# Exploring a nanobody's interface with a Jannaschia regulator

The target is a transcriptional regulator from an uncultured Jannaschia species, possibly a single domain of it.

Target sequence: MNLVQLRMARAGLGWSQERLAEAADMSLYAYKGVEEGRWLGMELYMSRLRAALEQAGITFLDDDGSGFGVRRKGASGAEVWRHLSVR

Starting nanobody, numbered sequentially rather than by an antibody scheme: QVQLQESGGGLVQAGGSLRLSCAASGHTSSIFAMGWFRQAPGKEREFVGAIELIGGSTSYADSVKDRFTISRDNAKNTVYLEMNNLKPEDTAVYYCAAQLSVFGNPRRERFYDYWGQGTQVTVSS

Folding the sequences together gives this model.
């Protein structure tokens, strides 16, 4: 999970930064720092954030040559957001 | 090291108000968050509310939301807990605590490094 996917997932759920920080058992200040790319060596916190978002119905879509993104399952279908990568 | 001293506890009638104070001393520039916790007889200590000193973000337990307010006076290294519309179930020993790490969730007791001795609040019906 990268920072673009993190923001996509939170926005896709309609969650505040406070709600996601709480779900990952971290302070709001620390979470804001994650979104801003302020912290180094964040694997533990990124893992917590990923798990909280997955538990809320997000699937992370790795870049398979079509760009990375996220999917959210709805009651009648799925919503997919992709960051189109030309790299 | 950080030392914390609570004051302002006492006996109050239901529907009344109290203001608790927590004065911090020592290495206070290292404090990220200040929290209030309470423990009633025979119960586990529970979260009441907290303030992040960077940014001023506050959070409260649902049971006290809209009745309790945390504020601070940076010049005095003091945080306050204003308790309004007090109920008998608010009767407890109230603890002030300090969290140094910016990463831990201030709602969780386990992230607090320093604790005051507590002050008794008794709400009579």
């Amino acid at each position: 999970m990268n920072l673009v996917q993190l923001r996509m997932a939170r926005a896709g759920l309609g969650w505040s930064q406070e709600r996601l920080a709480e779900a990952a058992d971290m302070s709001l200040y620390a979470y804001k720092g994650v979104e801003e790319g302020r912290w180094l060596g964040m694997e533990l916190y990124m893992s917590r954030l990923r798990a909280a978002l997955e538990q809320a119905g997000i699937t992370f879509l790795d870049d398979d040559g079509s760009g990375f993104g996220v999917r959210r399952k709805g009651a009648s279908g799925a919503e997919v957001w992709r960051h189109l990568s030309v790299r | 090291q950080v030392q914390l001293q609570e004051s302002g506890g006492g006996l109050v009638q239901a529907g009344g108000s109290l203001r608790l104070s927590c004065a911090a001393s020592g290495h206070t520039s290292s404090i990220f968050a200040m929290g209030w916790f309470r423990q009633a007889p025979g119960k586990e200590r529970e979260f009441v509310g907290a303030i992040e000193l960077i940014g001023g973000s506050t959070s409260y337990a649902d049971s006290v939301k809209d009745r309790f307010t945390i504020s601070r006076d940076n010049a005095k290294n003091t945080v306050y807990l204003e308790m309004n519309n007090l109920k008998p179930e608010d009767t407890a020993v109230y603890y002030c605590a300090a969290q140094l790490s910016v990463f831990g969730n201030p709602r969780r007791e386990r992230f607090y490094d320093y604790w005051g001795q507590g002050t008794q609040v008794t709400v009579s019906s």

All structures and binding effects here are computed predictions, and none has been measured.

## 1. F32I

Can isoleucine stand in for phenylalanine in the binder's CDR1? F32I ranks far lower than the starting design. F32 rests against target S27 and Y29, whereas the candidate cannot be placed reliably on the target. Both side chains are hydrophobic, so the flat ring may provide a fit beside Y29 that a branched chain cannot.

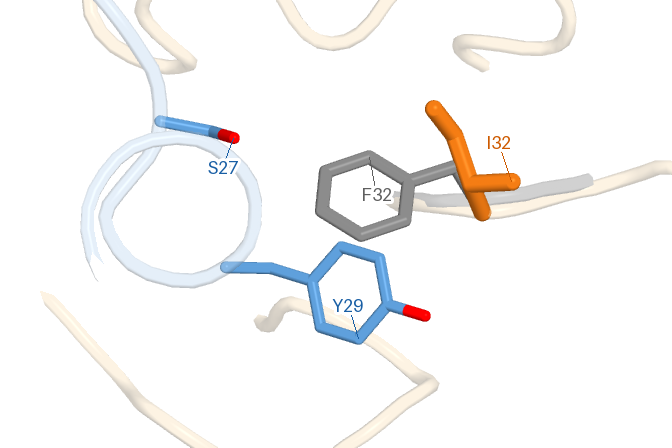
F32I is overlaid on the earlier design's pose near target S27 and Y29, with the old side chain gray, the new one orange and target residues blue. The close-ups each come from a single predicted structure, whose polar contacts are dashed; the text counts only contacts that most of the models share.

## 2. E52Y

What happens when E52Y brings an aromatic ring into CDR2? The candidate is less likely to bind, by the model. Binder E52 hydrogen-bonds to the backbone of target L28 and Y29, both in a helix. With tyrosine, the binding geometry is uncertain. A carboxylate suits exposed backbone NH groups, and a bulky, neutral phenol probably cannot take over that role.

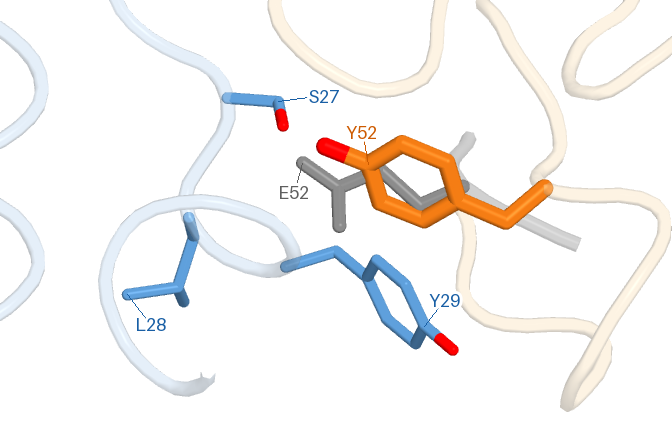
E52Y is shown with target S27, L28 and Y29.

## 3. F32I+I54V

Does F32I behave differently alongside I54V in CDR2? The pair ranks far lower than the starting design. Binder F32 and I54 both lean on target Y29, and no dependable arrangement emerges once they change. F32I already causes a large drop alone, so we cannot tell what the shorter valine contributes.

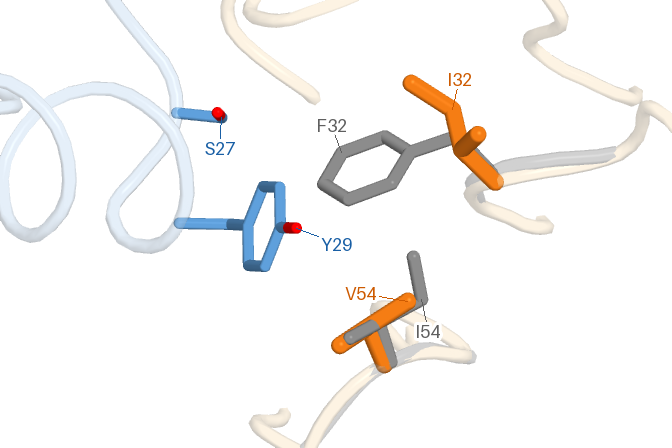
F32I+I54V is overlaid on the earlier design's pose near target S27 and Y29.

## 4. G104Y

Is there room in CDR3 for G104Y? This candidate ranks lower. Binder G104 only grazes target M26 and S27, and the tyrosine version has no well-defined placement. The contacts do not explain the loss, though glycine may permit a backbone turn or close approach that a large side chain hinders.

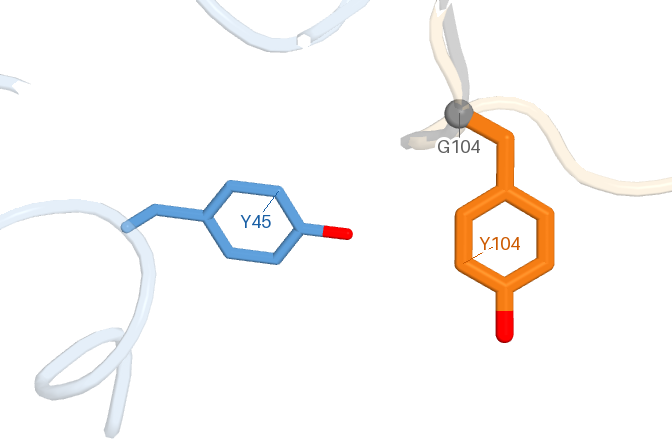
G104Y is shown with target Y45.

## 5. F32Q+I54W

How about glutamine in CDR1 and tryptophan in CDR2? By the model, F32Q+I54W is much less likely to bind. The hydrophobic binder residues flanking target Y29 become a polar chain and a much larger ring, and the predicted docking becomes unreliable. Lost packing or crowding could be responsible, but neither substitution is tested alone.

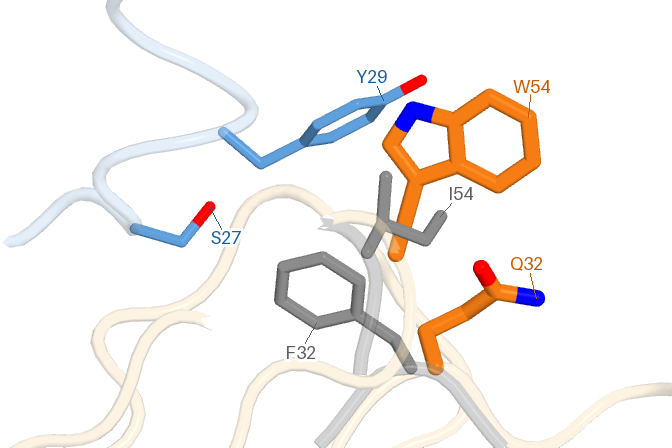
F32Q+I54W is shown with target S27 and Y29.

## 6. I54L+F103L

Will leucine serve in both CDR2 and CDR3? I54L+F103L ranks far lower. Binder I54 ordinarily touches target Y29, while F103 nestles among A30, W39, M42 and Y45 and forms a backbone hydrogen bond with S27. The candidate finds no convincing position. Hydrophobicity alone seems insufficient at one or both sites.

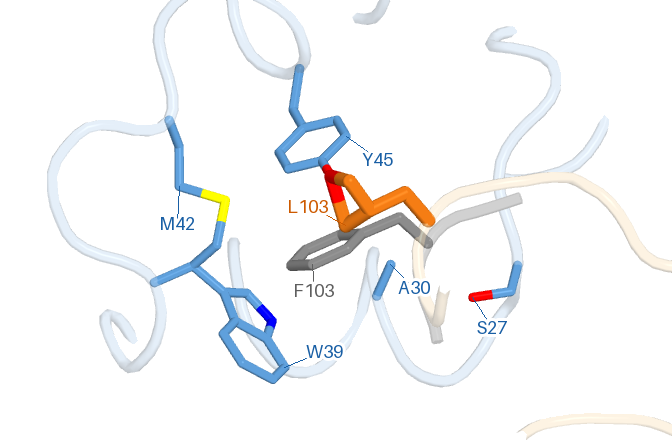
F103L, from the paired substitution, is shown with target S27, A30, W39, M42 and Y45.

## 7. F103N

What if position 103 alone changes, to asparagine? F103N makes binding far less likely, by the model, and leaves the shape of the complex in doubt. Asparagine could in principle keep the backbone bond to target S27. However, its small polar amide is probably a poor replacement for a ring among the largely nonpolar surfaces of A30, W39, M42 and Y45.

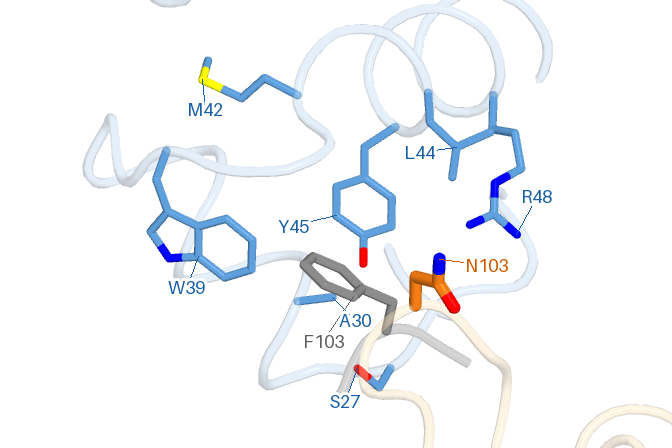
F103N is shown with target S27, A30, W39, M42, L44, Y45 and R48.

## 8. S57F

What does S57F do in CDR2? It ranks higher and becomes the current lead. Serine hardly reaches target L28, but phenylalanine lies against both L28 and E18, and binder E52 now nestles against L28 too. The likely benefit is that the ring covers an exposed leucine along with the nonpolar stem of the glutamate.

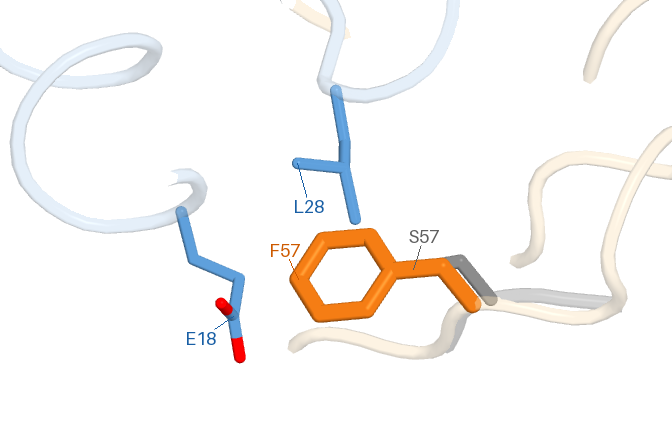
S57F is shown with target E18 and L28.

## 9. F103W

With F57 in place, how does tryptophan fare at binder position 103? F103W ranks about level with the current lead and is not carried forward. The larger ring keeps target A30, W39 and Y45, reaches M26 and V34, and gives up M42. The backbone bond to S27 survives. The site evidently accommodates tryptophan, without a clear gain from this change alone.

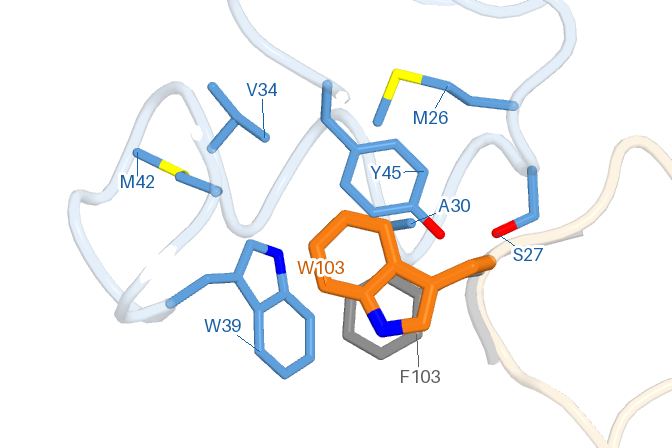
F103W is shown with target M26, S27, A30, V34, W39, M42 and Y45.

## 10. F57K

Would a positive charge suit binder position 57? F57K ranks lower, so phenylalanine stays. Lysine forms a salt bridge with target E18 and still touches L28. Meanwhile, binder E52 loses its packing against L28 and its hydrogen bonds to the L28 and Y29 backbone. An exposed salt bridge apparently does not repay the loss of the ring and these neighboring interactions.

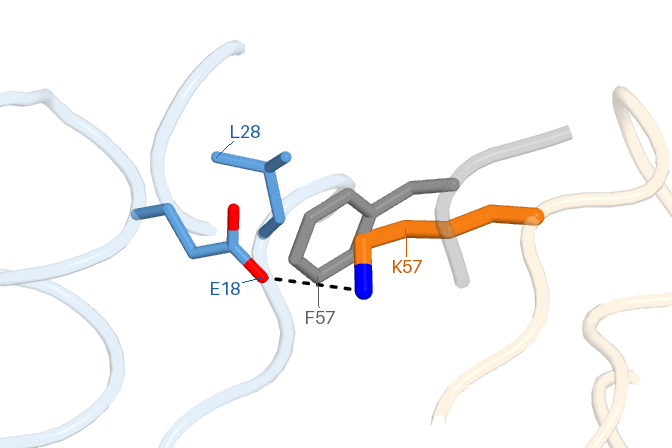
F57K is shown with target E18 and L28.

## 11. F32Y

How much difference does the added hydroxyl of F32Y make? The candidate is far less likely to bind than the current lead, by the model. F32's fit against target S27 and Y29 gives way to a complex that cannot be confidently modelled. Since isoleucine also fares poorly, this site may need phenylalanine's particular shape, with little tolerance for a polar tip.

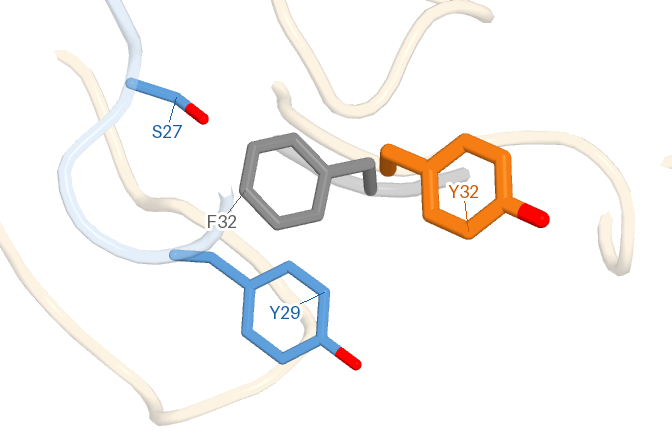
F32Y is shown with target S27 and Y29.

## 12. G104Y+F111Y

What comes of two new tyrosines in CDR3? G104Y+F111Y ranks lower, and the current lead stands. Like the glycine before it, binder Y104 only brushes target M26 and S27. Y111 keeps phenylalanine's contact with target D25 and adds a hydrogen bond to it. G104Y's earlier result makes it the likelier liability, although this pair cannot separate the effects.

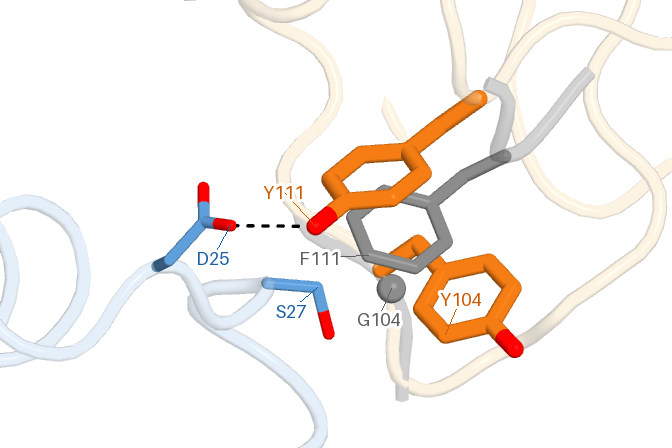
G104Y+F111Y is shown with target D25 and S27.

## 13. F103W+F111Y

And if F111Y is paired with F103W instead? This combination is more likely to bind, by the model, and both substitutions join F57 in the current lead.

Binder W103 retains phenylalanine's partners, including target M42 and the S27 backbone, and adds M26, V34 and G41. Y111 still rests on target D25, while its hydroxyl allows hydrogen bonds to D25 and R48. Binder N105 also gains a backbone bond with D25. Because F103W alone makes little difference, Y111 appears important, but whether it needs W103 is unresolved.

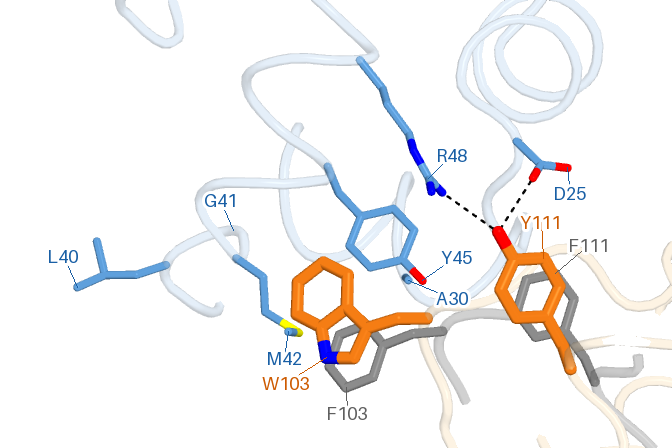
F103W+F111Y is shown with target D25, A30, L40, G41, M42, Y45 and R48.

## 14. Y111L

Could leucine do the job at binder position 111? Y111L ranks far lower than the current lead. Leucine has no hydroxyl for target D25 and R48, and makes no lasting contact at all. Elsewhere, binder W103 loses target V34, and N105 loses its hydrogen bond to E22 and its backbone bond with D25. This suggests that tyrosine helps seat the wider CDR3 loop.

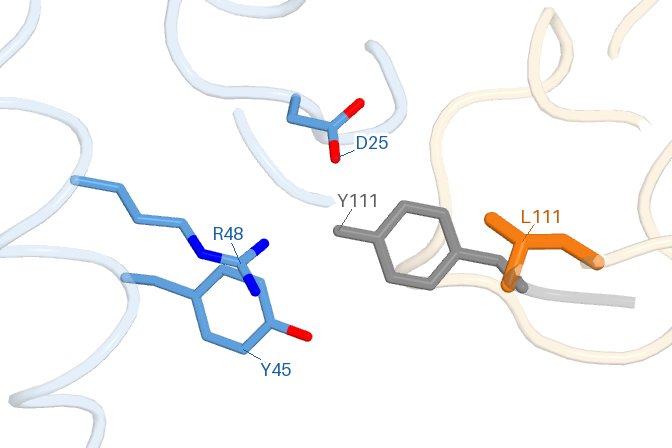
Y111L is shown with target D25, Y45 and R48.

## 15. F57D+W103F

What follows from aspartate at 57 and a return to phenylalanine at 103? By the model, F57D+W103F is much less likely to bind. Binder D57 trades the packing against target E18 and L28 for a salt bridge with target K32, while F103 lets go of M26, V34 and G41. Binder E52's hydrogen bonds disappear, as does N105's backbone bond with D25.

F103 works in earlier leads, and lysine at 57 also disrupts E52, so suspicion falls on F57D. Still, the two effects are not isolated.

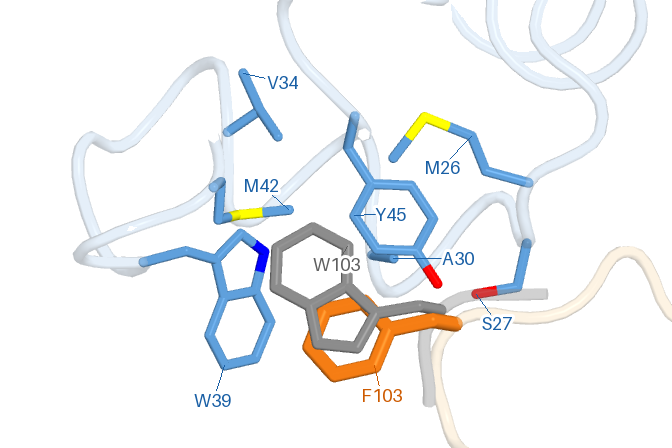
W103F, from the paired substitution, is shown with target M26, S27, A30, V34, W39, M42 and Y45.

## 16. R110Y

Can tyrosine replace an arginine in CDR3? R110Y ranks lower and is set aside. Binder R110 forms a salt bridge with target D25, whereas tyrosine finds no persistent partner. Binder N105 and R108 also lose their bonds to target E22, and N105 its backbone bond with D25. Positive charge probably helps hold the loop against this acidic patch.

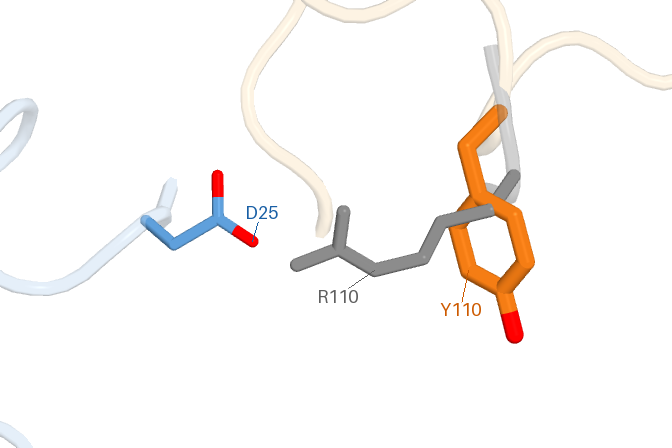
R110Y is shown with target D25.

## 17. F32Y+F57Y

Suppose the phenylalanines at 32 and 57 both gain a hydroxyl: what then? F32Y+F57Y ranks far lower than the current lead. Binder Y32 no longer holds contact with target S27 and Y29. Y57 keeps L28 but exchanges E18 for target Y29 and K32, and binder N105 loses its backbone bond with D25. Given its earlier result, F32Y could account for the drop, leaving F57Y's own effect unknown.

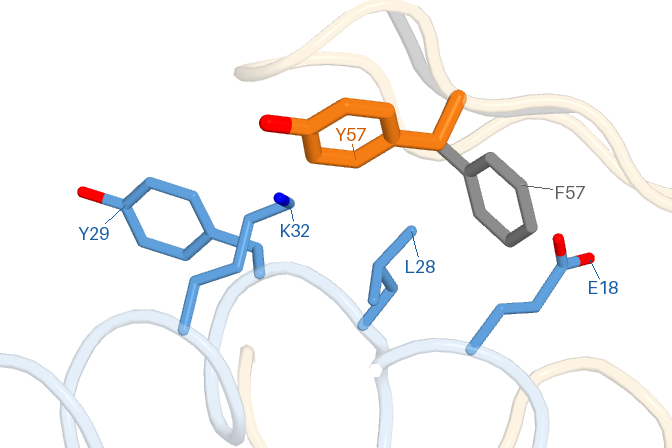
F57Y, from the paired substitution, is shown with target E18, L28, Y29 and K32.

## 18. W103V

Is a compact hydrophobic residue enough at binder position 103? W103V is far less likely to bind, by the model. Valine preserves the backbone bond to target S27, but of tryptophan's packing partners only Y45 remains. Binder R107 gains packing against target E22, while N105 and R108 lose their bonds to it and N105 loses its backbone bond with D25. A large ring seems necessary to fill this site and steady the loop.

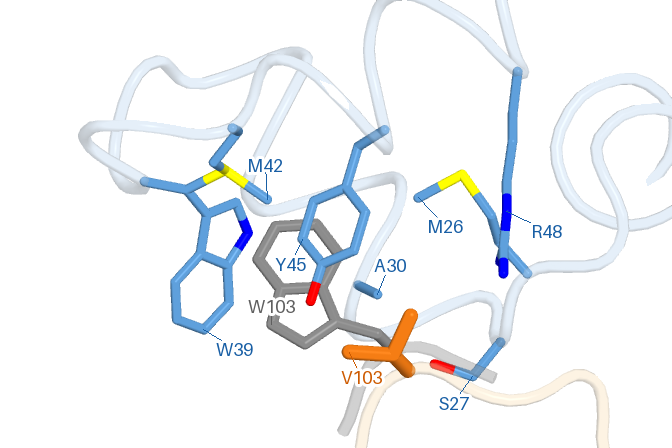
W103V is shown with target M26, S27, A30, W39, M42, Y45 and R48.

## What the predictions favor for this target

The best design is candidate 13, carrying S57F+F103W+F111Y. It ranks far higher than the starting design, and its predicted interface is moderately confident.

Final sequence: QVQLQESGGGLVQAGGSLRLSCAASGHTSSIFAMGWFRQAPGKEREFVGAIELIGGFTSYADSVKDRFTISRDNAKNTVYLEMNNLKPEDTAVYYCAAQLSVWGNPRRERYYDYWGQGTQVTVSS

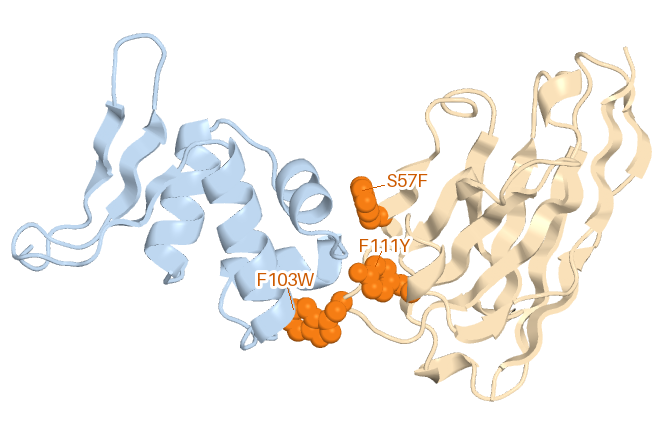
The whole final complex is shown with the target pale blue, the binder pale orange and the side chains that differ from the start as orange spheres.

The predictions favor a large aromatic at binder position 103, set among target A30, W39, M42 and Y45. Phenylalanine and tryptophan both serve, and the best design pairs tryptophan with Y111, whose hydroxyl reaches target D25 and R48.

Around target L28 and Y29, they favor phenylalanine at binder positions 32 and 57, with E52 bonding to the target backbone. I54 also contacts Y29, but is never varied alone.

The acidic patch at target E22 and D25 is met by binder R107, R108, R110 and the polar N105. Of these, only R110 is tested, and arginine is preferred to tyrosine.

The modelled results argue against small side chains at 103, isoleucine or tyrosine at 32, tyrosine at 52 or 104, leucine at 111, and exchanging the ring at 57 for a charge, even one that forms a salt bridge.